# Nanobody substitutions against a Paracoccus YHS domain-containing protein

The target was a YHS domain-containing protein from Paracoccus.

Target sequence: MRHLVFSFALTMLSSLPVQAQDWALGGFDPVGYADAGRAVPGRSDIATMWQGKLWHFASEENRARFESDPRSFAPDFDGICPVSLSEGQPQRGDPRYFAIIKGHLYLLRSGAAERKLRQNSETVLKHARTAWRDD

Starting nanobody (numbered sequentially along the chain): QVQLVESGGGLVQAGGSLRLSCAASGSIFNIRSMGWYRQAPGKQRELVAAISSGGKTDYADSVKGRFTISRDNAKNTVYLQMNSLKPGDTAVYYCNLIIRRGGDLLSYWGQGTQVTVSS

A model of the two together, with the target as the first chain:
């Protein structure tokens, strides 16, 4: 019994994520992108659970706005970088690199990916949508 | 656990045609897209054509009107019909498959097939 408990606890500890991957947007406020035009840190004491992830907000007002219409603020492609997706190598975007295009939030994996999206957004997003849809 | 095998490459004169095939085998499920990318020496790999699970197609501007992507769902096979080939189409052509597993997208690549267009 004591050996099984230690083995189970050790196994569980070794399988735990070492990063805050259960935090949406790495803890940045999704409403803040639309309002401030920059990545704004959210507070861990102002949060909501949506689609199995914990979302943080810089204010109670922002949390209320998100809760009323989460899809309007959440990043498109579930936060996968559309440039990487259009290149056949889907990778999560970094919340520090973003673009808002026609009211939709996109996260980019890098500054280079952000520049590529800005230079050719219509083509990149068309390619990304082809890889994304139908599920 | 997924394998992609390309075929149909080769040497062709400018203005000619080739048809590429890519057969997917293994644990194939939740296909989001299949497609073709190409890489010429000294260049980055670029999208040529993609087809979604629902049959929507997408093409690079440089191949529109000349290339056609199609899919046989029963065989998990994607095709690229390449017409009016130009020397600039010379590249290794890679098949790509994107599937969804839970909240993640997984990407698989073939080993590539050489296409050489002589002037």
């Amino acid at each position: 019994m004591r050996h099984l408990v230690f083995s189970f606890a050790l196994t569980m500890l070794s399988s735990l994520p070492v990063q805050a991957q259960d935090w949406a947007l790495g803890g940045f406020d999704p409403v803040g992108y639309a309002d401030a035009g920059r990545a704004v840190p959210g507070r861990s004491d102002i949060a909501t659970m949506w689609q199995g992830k914990l979302w943080h907000f810089a204010s109670e007002e922002n949390r209320a706005r998100f809760e009323s219409d989460p899809r309007s603020f959440a990043p498109d492609f579930d936060g996968i970088c559309p440039v990487s997706l259009s290149e056949g190598q889907p990778q999560r975007g970094d919340p520090r690199y973003f673009a808002i295009i026609k009211g939709h939030l996109y996260l980019l994996r890098s500054g280079a990916a952000e520049r590529k999206l800005r230079q050719n957004s219509e083509t990149v997003l068309k390619h990304a949508r082809t890889a994304w849809r139908d599920d | 656990q997924v394998q992609l095998v390309e075929s149909g490459g080769g040497l062709v004169q400018a203005g000619g045609s080739l048809r590429l095939s890519c057969a997917a085998s293994g644990s194939i499920f939740n296909i989001r897209s299949m497609g073709w990318y190409r890489q010429a020496p000294g260049k980055q790999r670029e999208l040529v054509a993609a087809i979604s699970s629902g049959g929507k197609t997408d093409y690079a501007d440089s191949v529109k009107g000349r290339f056609t992507i199609s899919r046989d769902n029963a065989k998990n096979t994607v095709y690229l019909q390449m017409n009016s080939l130009k020397p600039g189409d010379t590249a290794v052509y890679y098949c790509n498959l994107i599937i969804r597993r839970g909240g993640d997208l997984l990407s698989y690549w073939g080993q590539g097939t050489q296409v050489t267009v002589s002037s």

All structures and binding outcomes described here come from computation rather than experiment.

## S53→R, D58→Q, Y59→Q and R100→M

Where S53→R, D58→Q, Y59→Q and R100→M were made, the binder's predicted affinity slipped. Q58 gained a hydrogen bond to target T130 but lacked the aspartate's salt bridge to target K126 and hydrogen bond to H127. Contacts with target D134 and W132 also faded, so no single substitution could be blamed.

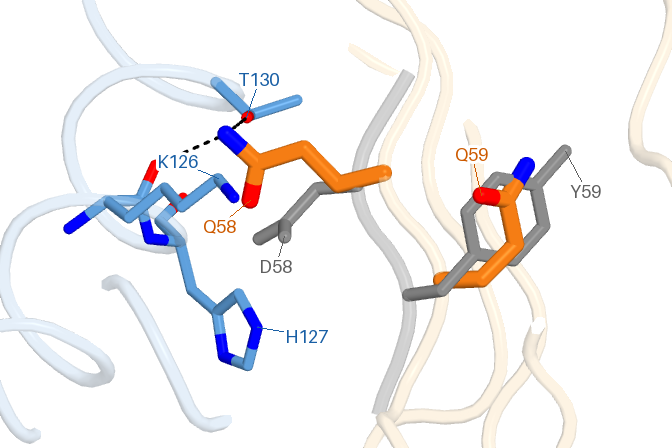
D58→Q and Y59→Q beside target K126, H127 and T130, with old side chains gray, new ones orange and target residues blue. In every panel, a dashed line is a polar contact in that particular model; some don't hold up in repeat predictions, and the text doesn't count them.

## S33→L, S53→D, I98→V and G103→A

For the binder carrying S33→L, S53→D, I98→V and G103→A, modelled association was strongly disfavored relative to the parent sequence. L33 packed against target T130 and A131, D53 paired with target R133, and the A103 backbone bonded to target R92. Against these gains, the shorter V98 only grazed target G88, and binder R32 lost its hydrogen bond to the target's W132 backbone.

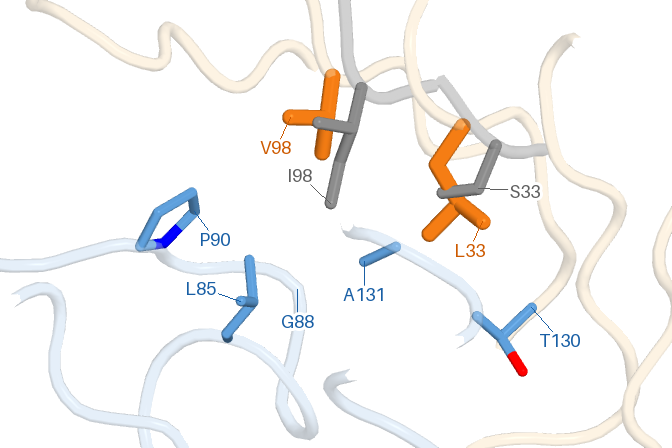
S33→L and I98→V near target G88, P90, T130 and A131.

## S107→K

The S107→K candidate was predicted to be a far worse binder than the parent sequence. Lysine lay against target Q89 and P90 but lacked serine's hydrogen bond to the G88 backbone, and binder S53 lost its bond to target D134. A long side chain may fit poorly against this target loop.

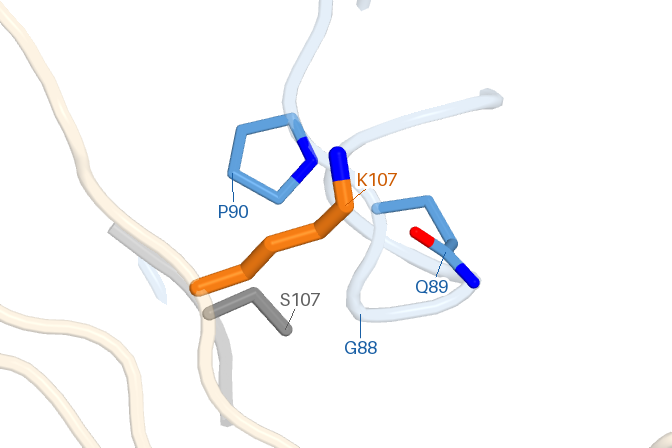
S107→K beside target G88, Q89 and P90.

## S33→F

With S33→F in CDR1, computed affinity fell. The ring packed against target T130 and A131, which serine had only brushed, but binder D58 lost its packing on T130 and binder S53 its bond to target D134. The added bulk probably displaced neighboring contacts.

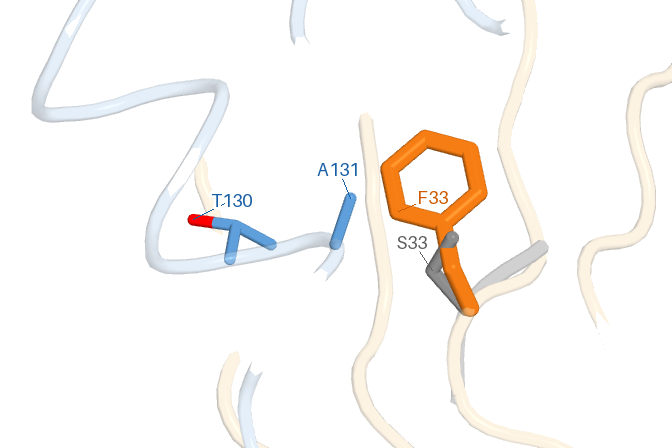
S33→F beside target T130 and A131.

## G103→P

For the binder carrying G103→P in CDR3, predicted association was favored, and this candidate became the parent sequence. Both residues only skimmed target R92, and binder S53 lost its bond to target D134, so the contacts did not explain the gain. Replacing a flexible glycine may have steadied the loop.

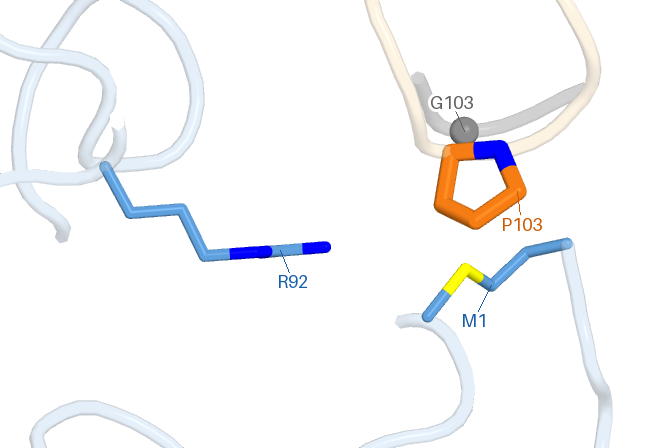
G103→P near target M1 and R92.

## P103→R

The P103→R candidate was modelled as about as good a binder as the parent sequence, which kept P103. Arginine lightly touched several target residues, including D78 and R92, while binder R100 lost a salt bridge to target D78. Proline's ring was apparently not essential here.

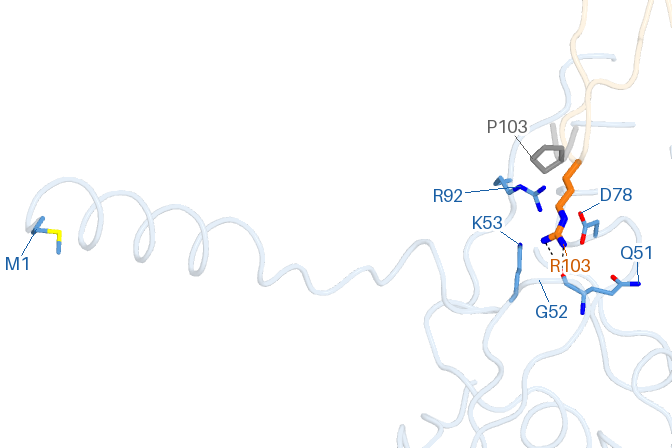
P103→R near target Q51, G52, K53, D78 and R92.

## S33→T, S52→T, G54→D and I98→P

Where S33→T, S52→T, G54→D and I98→P were made, predicted affinity dropped sharply, and the binder could not be placed reliably. In the parent sequence, S52 and G54 had hydrogen-bonded to target D135, while S33 and I98 rested on target A131 and G88, respectively. Charge repulsion near D135 or distortion of CDR3 by proline could have contributed.

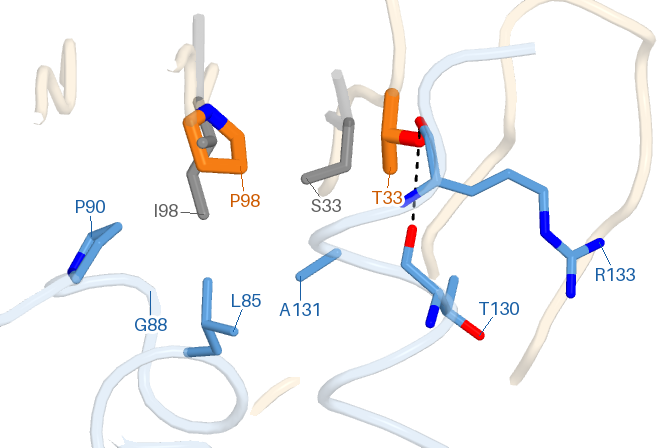
I98→P and S33→T with target G88, P90, T130 and A131.

## S53→G

With S53→G in CDR2, computed association was favored over the parent sequence, and the substitution was carried forward. Glycine gave up a hydrogen bond to the target's D135 backbone, and binder S52 stopped packing against target T130. These losses did not account for the improvement, although glycine may have eased the CDR2 turn.

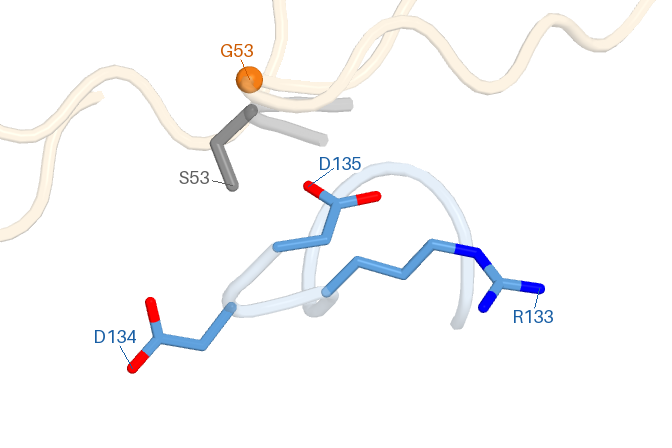
S53→G beside target R133, D134 and D135.

## F29→S, N30→D, R32→S and S107→A

The candidate with F29→S, N30→D, R32→S and S107→A was predicted to be a better binder and became the parent sequence. Target R133 gained a salt bridge with binder D30 and a hydrogen bond with the binder's I31 backbone. S32 bonded to the target's A131 backbone, replacing arginine's links to target W132 and D134. A107 lost the bond to target G88 but packed against Q89, and position 29 had no lasting contact before or after. The rearrangement of CDR1 plausibly helped, although no substitution was isolated.

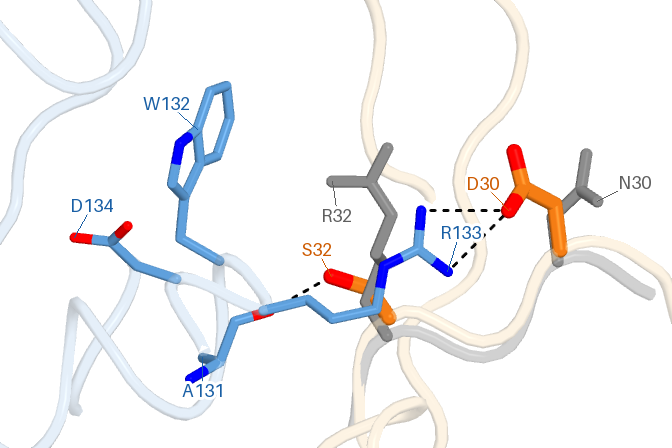
R32→S and N30→D beside target A131, W132, R133 and D134.

## S32→K

Where S32→K was made, expected affinity declined. Lysine exchanged the hydrogen bond to target A131 for glancing contacts, and binder D30, I31 and S52 all lost their interactions with target R133. A small residue at binder position 32 seemed to let its neighbors engage that arginine.

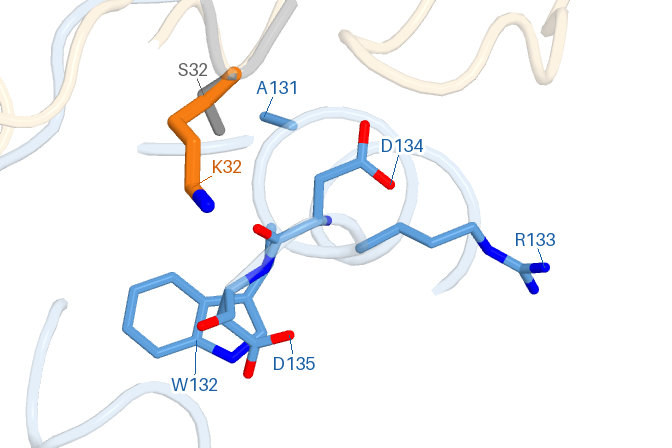
S32→K near target A131, W132, R133 and D134.

## S52→T, D58→T, N96→D and I98→W

For the binder carrying S52→T, D58→T, N96→D and I98→W, predicted association was heavily disfavored relative to the parent sequence, and no dependable binding orientation emerged. All four original residues had contacted the target, N96 and I98 both at its G88. Tryptophan may have crowded that site, but its effect could not be separated from the others.

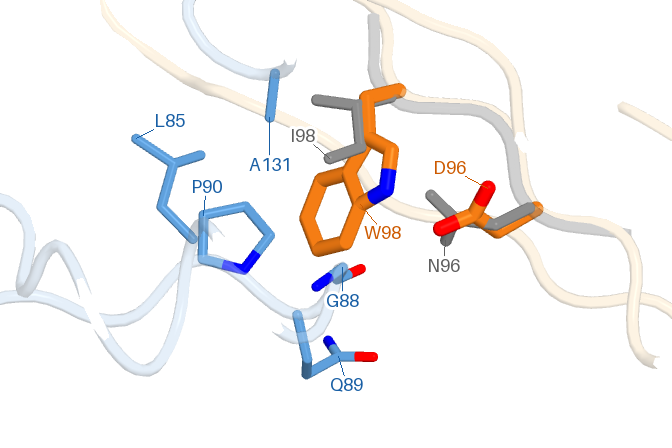
I98→W and N96→D, overlaid on the parent sequence's pose, near target L85, G88, Q89 and P90.

## D30→Y, S32→K, S52→P and D104→L

The candidate with D30→Y, S32→K, S52→P and D104→L was computed to bind far worse than the parent sequence. K32 reached target W132 and D134, but the salt bridges to target R133 and R92 disappeared. P52, lacking a hydroxyl, made no hydrogen bond to target D135.

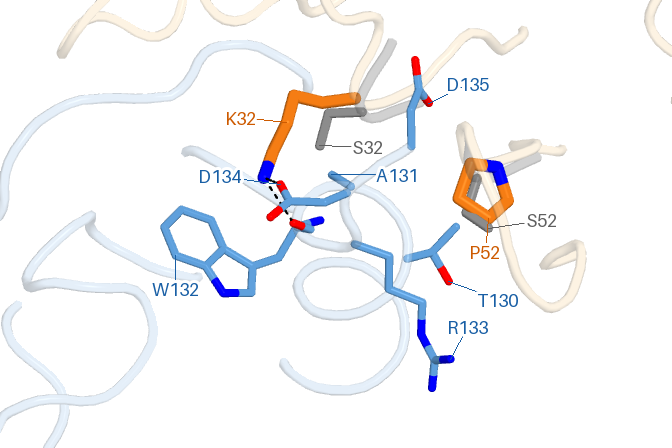
S32→K and S52→P along target residues T130 to D135.

## G55→D

With G55→D in CDR2, predicted affinity was essentially preserved, and the parent sequence was retained. Glycine had scarcely touched target D135 and aspartate made no persistent contact, suggesting a tolerant position at the interface's edge.

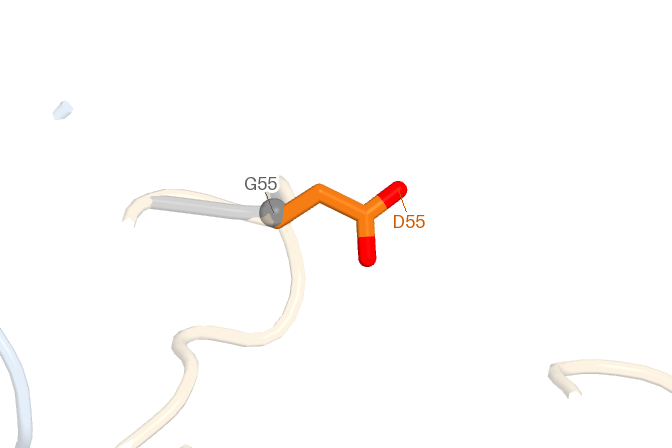
G55→D, with no target residue close enough to be drawn.

## S52→D, D58→L, Y59→L and R100→T

For the binder carrying S52→D, D58→L, Y59→L and R100→T, modelled association was much less favorable than for the parent sequence. D52 brought a negative charge close to target D134, and L58 kept the packing but not the polar bonds to target K126 and H127. T100 lost arginine's hold on target W132, and the binder shifted position.

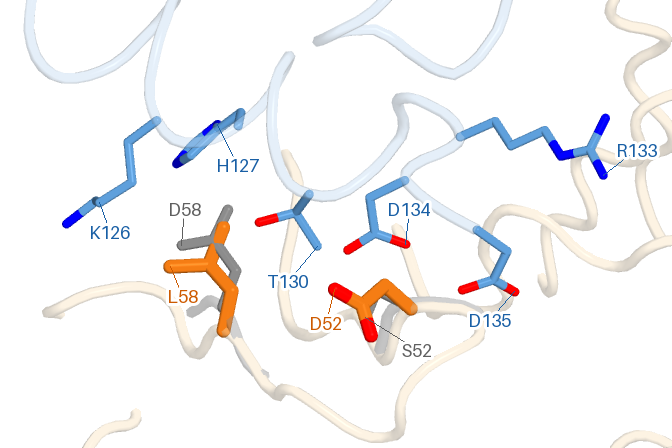
D58→L and S52→D near target K126, H127, T130 and D134.

## S32→R, G53→S, L106→P and A107→P

The candidate with S32→R, G53→S, L106→P and A107→P was a far worse predicted binder than the parent sequence. The restored R32 and S53 bonded to target W132 and D134, respectively, but binder D30 and I31 released target R133. Consecutive prolines may also have strained CDR3, although P107 packed against target Q89 and P90.

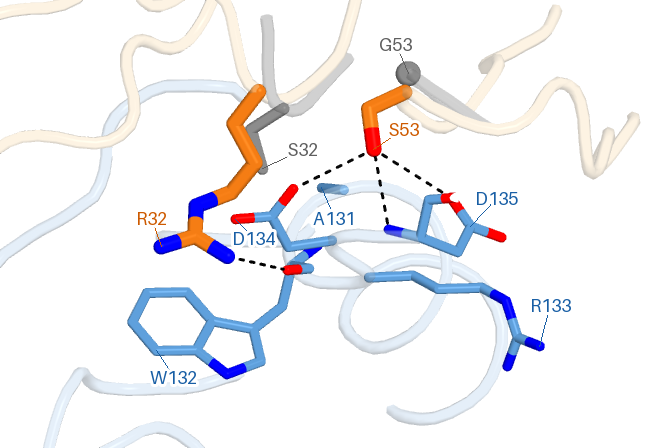
S32→R and G53→S along target residues A131 to D135.

## G54→S

Where G54→S was made in CDR2, computed affinity held about level, and the parent sequence stood. S54 gained a hydrogen bond to target D135 while binder S52 lost its own, an apparently even exchange.

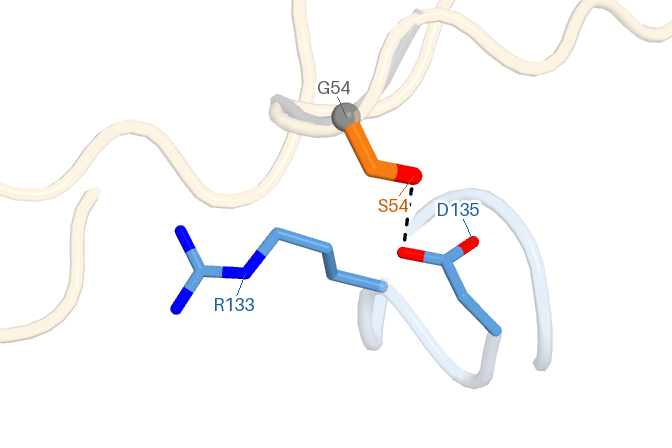
G54→S beside target R133 and D135.

## D104→L

With D104→L in CDR3, predicted association was on par with the parent sequence, which kept D104. Leucine lost the salt bridge to target R92 and formed nothing lasting in its place, implying that this ion pair contributed little.

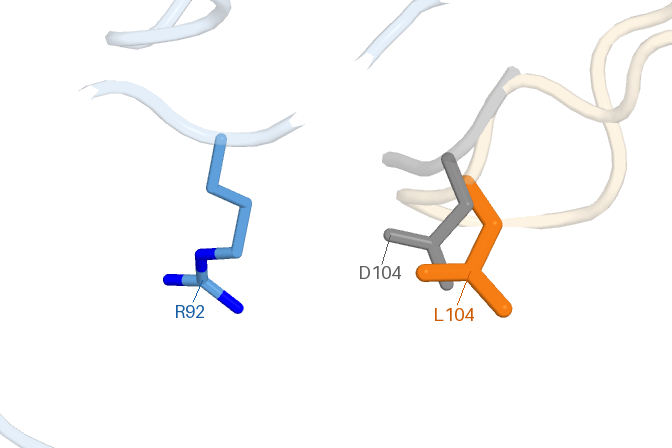
D104→L near target R92.

## D30→N, I51→T, G53→K and D58→Y

The candidate with D30→N, I51→T, G53→K and D58→Y was predicted to bind far worse than the parent sequence. Neutral N30 and Y58 could not form the salt bridges to target R133 and K126, although tyrosine still hydrogen-bonded to target H127. K53 found no stable partner, and new CDR2 bonds to target D134 apparently did not compensate.

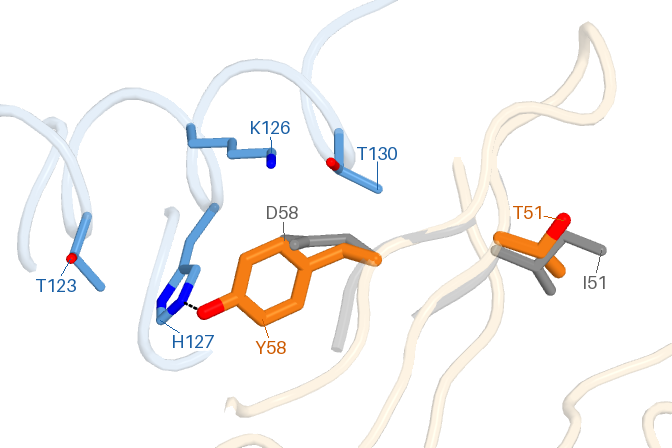
D58→Y and I51→T near target T123, K126, H127 and T130.

## The resulting design and the target's preferences

The best design carried F29→S, N30→D, R32→S, S53→G, G103→P and S107→A. It was predicted to bind far better than the starting nanobody, with a confidently modelled interface.

Final sequence: QVQLVESGGGLVQAGGSLRLSCAASGSISDISSMGWYRQAPGKQRELVAAISGGGKTDYADSVKGRFTISRDNAKNTVYLQMNSLKPGDTAVYYCNLIIRRGPDLLAYWGQGTQVTVSS

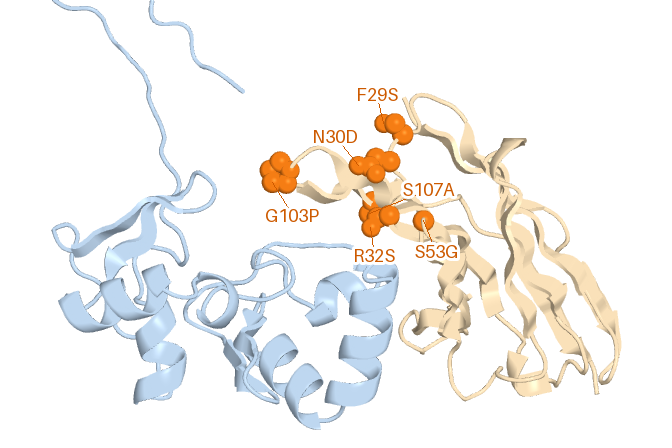
The final complex, with the target pale blue, the binder pale orange and side chains that differ from the start as orange spheres.

The predictions favored a binder that engaged two target regions. Along target K126 to D135, they favored aspartates at binder positions 30 and 58, facing target R133 and K126, and serines at 32 and 52, bonding to target A131 and D135. Glycine suited position 53, and binder R100 held target W132. Among these, only S32 and G53 were supported by single substitutions.

Around target G88 to P90, binder Y37, N96 and W109 supplied hydrogen bonds, while I98 and L105 supplied hydrophobic packing. Of these, Y37, L105 and W109 were never varied. A small residue appeared to suit binder position 107, and proline or arginine was preferable to glycine at 103. Positions 54, 55 and 104 tolerated the single substitutions tried.

The predictions disfavored lysine at binder position 32 or 107 and a bulky ring at 33. Every combination that replaced binder S52, D58, I98 or R100 also fared worse. Overall, they favored compact side chains that left neighboring polar contacts intact over larger ones that added packing at their expense.